User: Which surface of this GCN5 N-acetyltransferase from Bacillales does my 79-residue minibinder cover?

Target: MTNHVTLFPEGAMCIEVGGELAGSMTGLIVDFDPKHPNHTWEEITDNGYIRNHDPNGNTLYIVDIAVRPSFRKFGLGKLMMQAMYHTVIKLGLDRLLGGGRMPGYHKMANQWTPEEYIRKVTEGNTKDPVISFLLRCGRTPLAVVENYLEDAESLNYGALMEWKNPFK

Starting binder: MKLKLTLKSEKGPYASAIDEGDKVRMSVSYEKNIVTYKIKKTDKDKNIYEFPNGQKYNLEQFIEIFRIFALAIFDKFLQ

Folding the sequences together gives this model.
């Protein structure tokens, strides 16, 4: 188990199928101001070590979600996402938030700004393998962040994807 | 249609979403504890629901939110 389970056990989960680890998802609580959304993944997650956890924060921030290739096609990503939405409601947080990679963006960067690309994907005019998955989970774009993390396919942009607590 | 959703644990909390005309009452009860929200129906003919956060959801999304809400409050009450 990693350091984040010690600090915030409700923010870590895994799924096992037949005794084999099939997927995992990790988050921390942060104090996020939607009027000042810019941050890097390293800044908000303490470079992945999740030492920035703030139990008095307003937002469940997703650090990582992974499903092993041999277990894809069973909806495990959406299942884990909805379990995190459960935590948002249970803890009375304002939202779930996290940065999505935009791996299709490099193909469209000559035509569209990253904001236009995200709008086109959100409208259903084009698809992105990551952003379209997050949209199907009910997350919606809040902002696009330059230099969010190093990812050549996304030209280093990240889309902050939000699930607002329906009851707040 | 008059919406009525229920979710009941075997020995514990009970969740419901009941259409009251201009709103849907969404609640979970267990022993002496109850959590209740009133969800506005913004277009009765299109099954569009406005939650306290100001967002509007269709019926499919409403049902997903009801399930997530029920399970979250079940967990909270059984803690």
């Amino acid at each position: 188990m990693t350091n984040h389970v010690t600090l915030f056990p409700e923010g870590a989960m895994c799924i096992e199928v037949g005794g084999e680890l099939a997927g995992s998802m990790t988050g921390l609580i942060v104090d996020f101001d939607p009027k000042h959304p810019n941050h890097t993944w390293e800044e908000i997650t303490d470079n992945g070590y999740i030492r920035n956890h703030d139990p008095n924060g307003n937002t469940l921030y997703i650090v990582d979600i992974a499903v092993r290739p041999s277990f894809r096609k069973f909806g495990l990503g959406k299942l884990m996402m909805q379990a995190m939405y459960h935590t948002v409601i249970k803890l009375g947080l304002d939202r779930l938030l996290g940065g999505g990679r935009m791996p299709g963006y490099h193909k469209m960067a000559n035509q569209w700004t990253p904001e236009e690309y995200i709008r086109k994907v959100t409208e259903g005019n084009t698809k992105d393998p990551v952003i379209s998955f997050l949209l199907r989970c009910g997350r919606t774009p809040l902002a696009v962040v330059e230099n969010y993390l190093e990812d050549a396919e996304s030209l280093n942009y990240g889309a902050l994807m939000e699930w607002k607590n329906p009851f707040k | 249609m008059k919406l009525k959703l229920t979710l009941k644990s075997e020995k514990g909390p009970y969740a419901s979403a009941i259409d009251e005309g201009d709103k849907v009452r969404m609640s979970v009860s267990y022993e002496k504890n109850i959590v209740t929200y009133k969800i506005k129906k913004t277009d009765k003919d299109k099954n569009i629901y406005e939650f306290p956060n100001g967002q509007k959801y269709n019926l499919e999304q409403f049902i997903e939110i009801f399930r997530i809400f029920a399970l979250a409050i079940f967990d909270k009450f059984l803690q």

Model: It covers a helical stretch of the target, from Lys78 to Lys90, and the tail, from Lys164 to Lys168. The binder's helix lies along the first, while its strands, a loop and part of that helix gather around the target's Pro166 and Phe167. All structures and outcomes here are computed, not measured.

User: Does Y37I with Y57Q make a better or a worse binder?

Model: A far worse one, by prediction. The binder's Tyr37 rests against the target's Phe167, and Tyr57 grazes Lys164 and Pro166. The variant has no reliable pose, perhaps because both aromatic rings are gone.

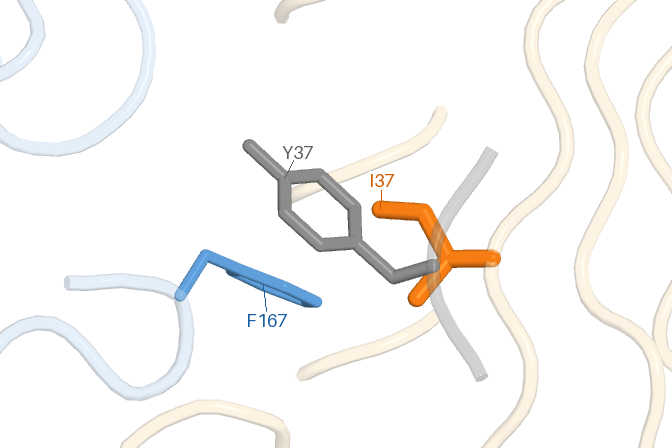
Y37I beside the target's Phe167, with old side chains gray, new ones orange and target residues blue. Here and below, any dashes link polar atoms that lie close in one sampled model; the text goes by what most predictions agree on, which may be fewer bonds.

User: How do N53W and E64Q alter the interaction?

Model: It is predicted to be greatly diminished, with no trustworthy placement. The binder's Asn53 hydrogen-bonds to the target's backbone at Asn165 and Pro166, and Glu64 pairs with Lys78. Tryptophan may crowd the loop, while glutamine gives up the charge.

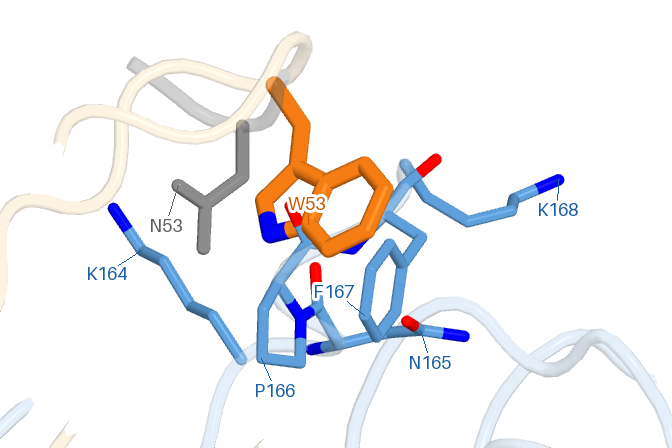
N53W overlaid on the earlier pose, near target residues Lys164 to Lys168.

User: Is F51E with R67W a gain-of-binding variant?

Model: No, it loses much of its predicted binding and docks uncertainly. The binder's Phe51 covers the target's Pro166 and Phe167, a nonpolar patch probably unsuited to glutamate. The other swap removes the arginine that hydrogen-bonds to the target's Gln82.

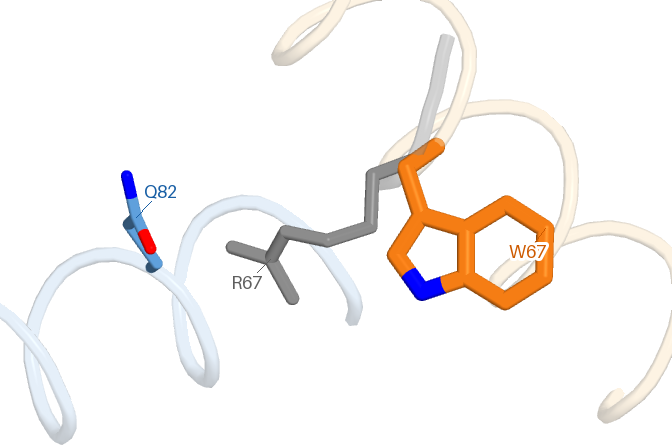
R67W overlaid on the earlier pose, beside the target's Gln82.

User: Better or worse with K76H and Q79L?

Model: Far worse in the prediction, with no dependable pose. The binder's Lys76 and Gln79 only brush the target's Lys90, so the contacts don't explain this.

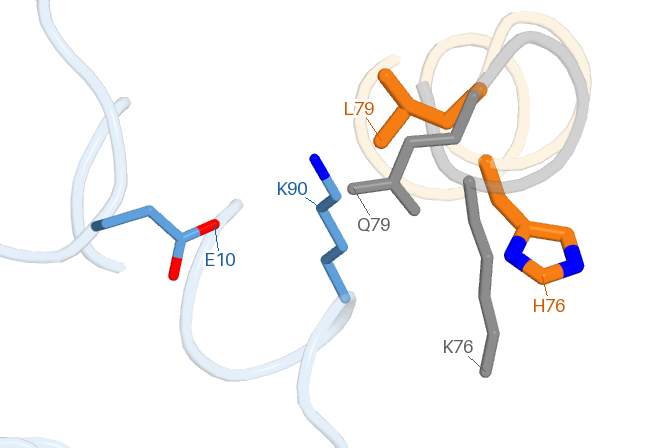
K76H and Q79L with the target's Glu10 and Lys90.

User: What do F51V and A72E do to the interaction?

Model: The modelled interaction falls sharply, and the placement is uncertain. Valine offers less surface than the binder's Phe51 to the target's Pro166 and Phe167. The binder's Ala72 nestles against the target's His86, Ile89 and Lys90, where glutamate may not fit.

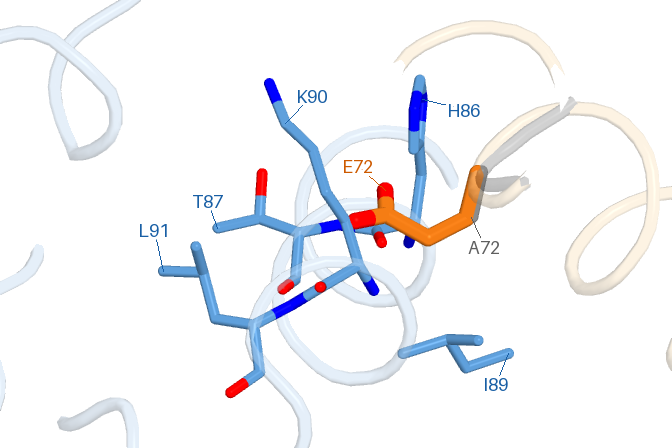
A72E overlaid on the earlier pose, near the target's His86, Ile89 and Lys90.

User: Does E64D with L71N gain binding?

Model: Yes, it gains predicted binding and becomes the running best. The binder's shorter Asp64 keeps the salt bridge to the target's Lys78 and adds a hydrogen bond to Gln82. Where Leu71 only skimmed the target's His86, Asn71 makes a hydrogen bond involving the backbone. These bonds may outweigh the loss of the binder's Gln55 contact with Lys164 and its Asp75 salt bridge with Lys90, though neither swap is tested alone.

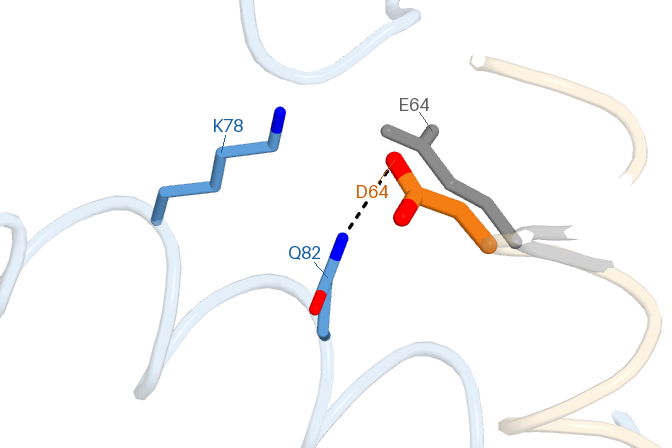
E64D with the target's Lys78 and Gln82.

User: On that running best, are K11N and V35E better or worse?

Model: Much worse, as computed. Neither binder position holds a steady target contact before or after, and contacts elsewhere shift little. Glutamate might unsettle the strand that held Val35, but the interface offers no explanation.

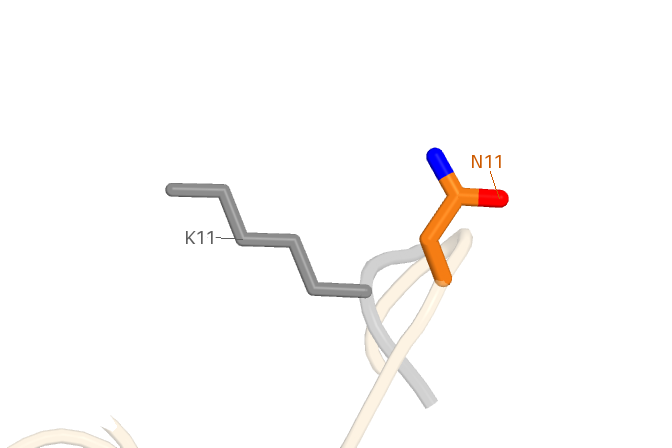
K11N, with no target residue close enough to draw.

User: How do N71Q and D75E change things?

Model: The predicted interaction is diminished. The binder's Glu75 keeps aspartate's hydrogen bond to the target's His86 and adds a salt bridge to Lys90, but the longer Gln71 loses asparagine's bond to His86. That loss may matter more than the added charge pair.

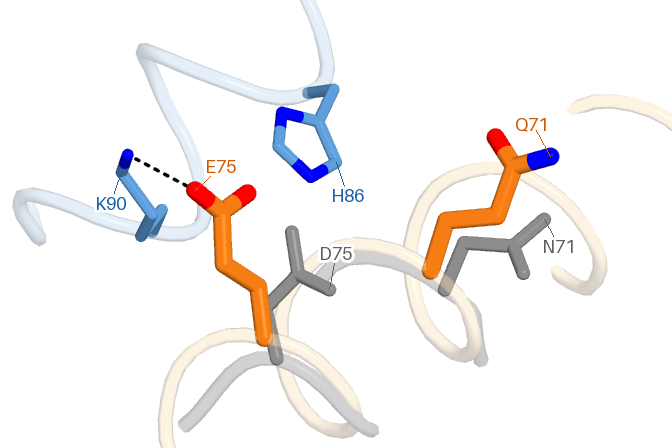
N71Q and D75E with the target's His86 and Lys90.

User: Should P52I with D75Q count as a gain?

Model: No, expected binding drops steeply. The binder's Ile52 touches the target's Phe167, as proline did, and also Lys168, but neighboring Asn53 loses its backbone bond to Pro166. Proline's rigidity may have shaped that loop. The binder's Gln75 hydrogen-bonds to Lys90 instead of His86, and Asp64 lets go of Gln82.

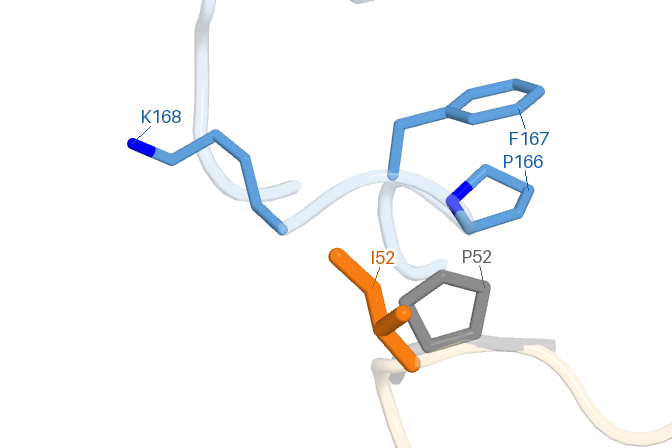
P52I with the target's Pro166, Phe167 and Lys168.

User: Is the binder better or worse with P52E and D75N?

Model: It is predicted to be far worse, without a credible pose. Glutamate replaces the binder's proline against the target's nonpolar Phe167, and asparagine removes the negative charge near His86 and Lys90. Either could be responsible.

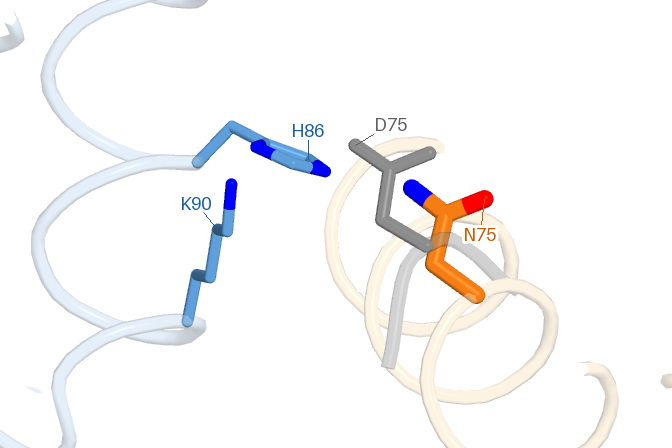
D75N with the target's His86 and Lys90.

User: What is the effect of D64E and I65K?

Model: The computed interaction is greatly diminished. The binder shifts to a different pose, where neither position holds the target. Its Asp64 had bonded to the target's Lys78 and Gln82, and Ile65 lay against Pro166 and Phe167. Since Glu64 suits the starting pose, lysine on that nonpolar patch is the likelier cause.

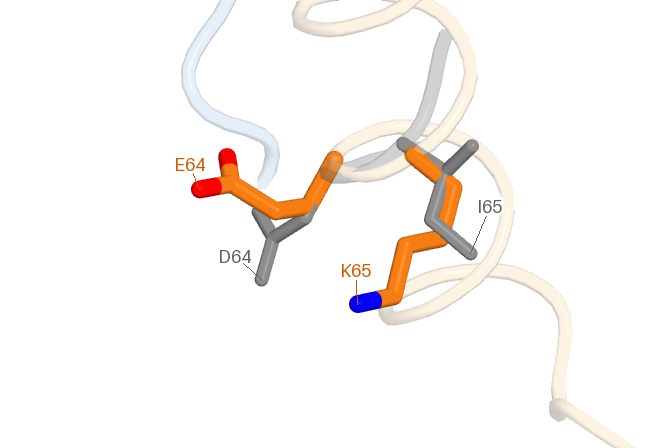
D64E and I65K, with the old binder overlaid on the new pose and no target residue near enough to draw.

User: Is binding gained with P52L and N53Y?

Model: No, the prediction shows a large loss and no settled pose. The binder's Pro52 and Asn53 fit closely against the target's Asn165 to Phe167, and bulkier residues may distort this backbone pairing.

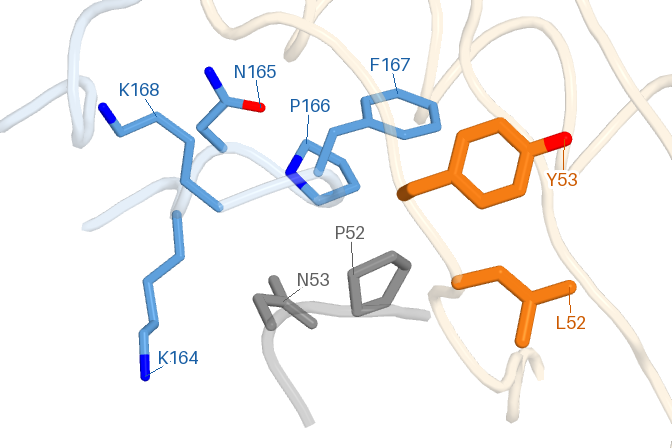
P52L and N53Y overlaid on the earlier pose, near target residues Lys164 to Lys168.

User: Do M26V and T42V make it better or worse?

Model: Better, by prediction, and this variant becomes the running best. The binder's Val26 gives up methionine's contact with the target's Phe167, position 42 stays off the interface, and Gln55 regains its contact with the target's Lys164. Valine suits strands and may steady the sheet, but the contacts alone don't account for the gain.

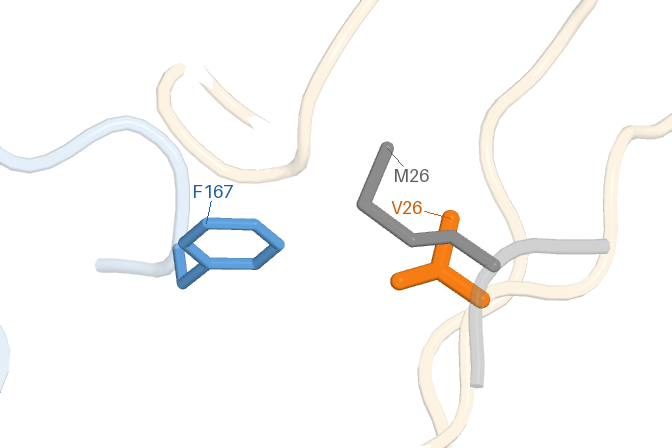
M26V with the target's Phe167.

User: From there, how do S9G and Q55S affect the interaction?

Model: It weakens greatly in the model. The binder's short Ser55 hardly reaches the target's Lys164, which glutamine lay against. The binder's Pro52 also loses Phe167, and Asn53 loses Asn165 and its backbone bond to Pro166. Position 9 has no steady target contact, though glycine could loosen its strand.

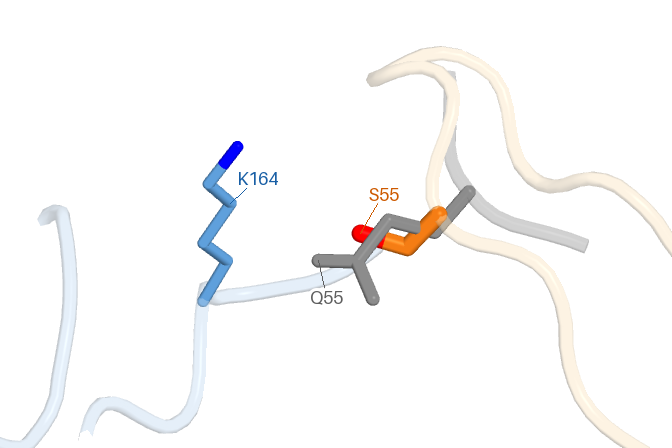
Q55S with the target's Lys164.

User: Is F51Y with I73A a gain?

Model: No, predicted binding falls a long way. The binder's Tyr51 still covers the target's Pro166 and Phe167, and Glu60 gains a salt bridge to Lys78, though Asn53 loses Asn165. Position 73 has no steady target contact either way. The added hydroxyl may fit poorly, or alanine may leave a gap within the binder.

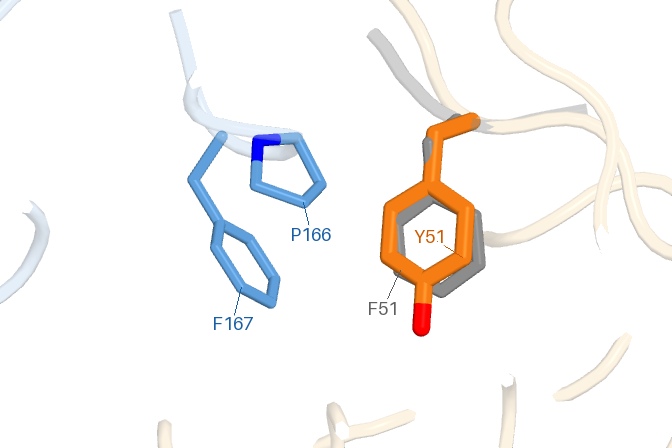
F51Y with the target's Pro166 and Phe167.

User: Better or worse with F69Y and N71L?

Model: Far worse, as modelled. The binder's Tyr69 keeps phenylalanine's contacts with the target's Ile89 and Phe167, but brings a hydroxyl to a nonpolar spot. Leu71 gives up asparagine's hydrogen bond to the target's His86. Both may contribute.

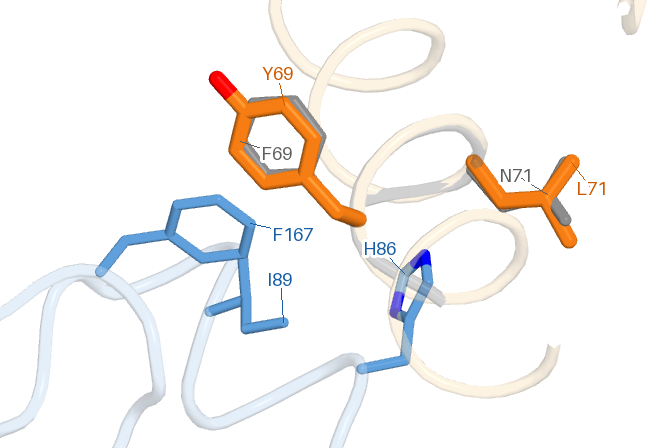
F69Y and N71L with the target's His86, Ile89 and Phe167.

User: How do Y37H and Q55D alter the interaction?

Model: They leave the predicted interaction about the same, so the running best stands. The binder's His37 keeps a ring against the target's Phe167, and Asp55 replaces glutamine's packing on Lys164 with a salt bridge. Both may be tolerated, or their effects may cancel.

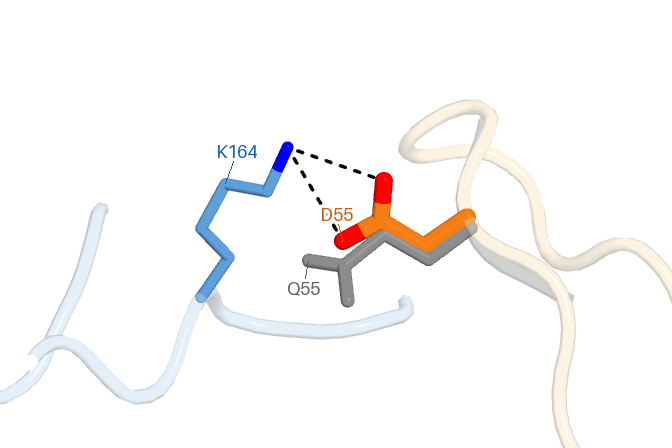
Q55D with the target's Lys164.

User: Which design is best overall, and what does this target want?

Model: The best carries E64D, L71N, M26V and T42V, and is predicted to bind better than the start, with a confident interface.

Final binder: MKLKLTLKSEKGPYASAIDEGDKVRVSVSYEKNIVTYKIKKVDKDKNIYEFPNGQKYNLEQFIDIFRIFANAIFDKFLQ

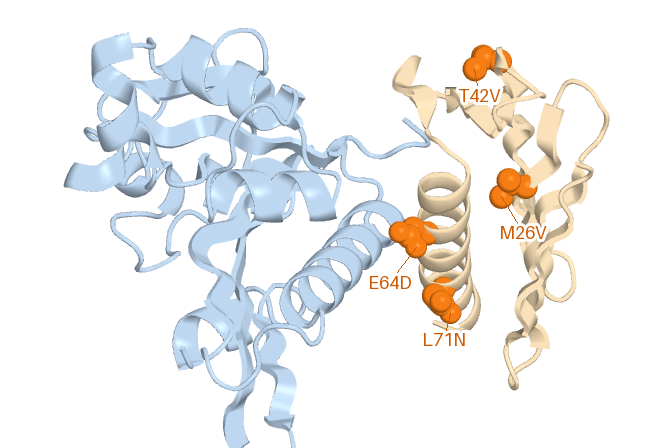
The final complex, with the target pale blue, the binder pale orange and changed side chains as orange spheres.

Because swaps come in pairs, single-position preferences are inferences. The predictions favor enclosing the target's Pro166 and Phe167 with the binder's nonpolar Phe51, Ile65 and Phe69, plus a ring at 37, either tyrosine or histidine. They favor Pro52 and Asn53 for pairing with the tail's backbone, and glutamine or aspartate at 55 beside the target's Lys164.

Along the target's helix, they favor the binder's Ile68 and small Ala72 for close packing, bordered by polar side chains: Asp64 toward Lys78 and Gln82, Arg67 toward Gln82, Asn71 toward His86, and Asp75 toward His86 and Lys90. They disfavor charges or extra hydroxyls at binder positions 51, 65 and 69, bulk at 52, 53 and 72, and sacrificing a hydrogen bond to His86 for a new salt bridge.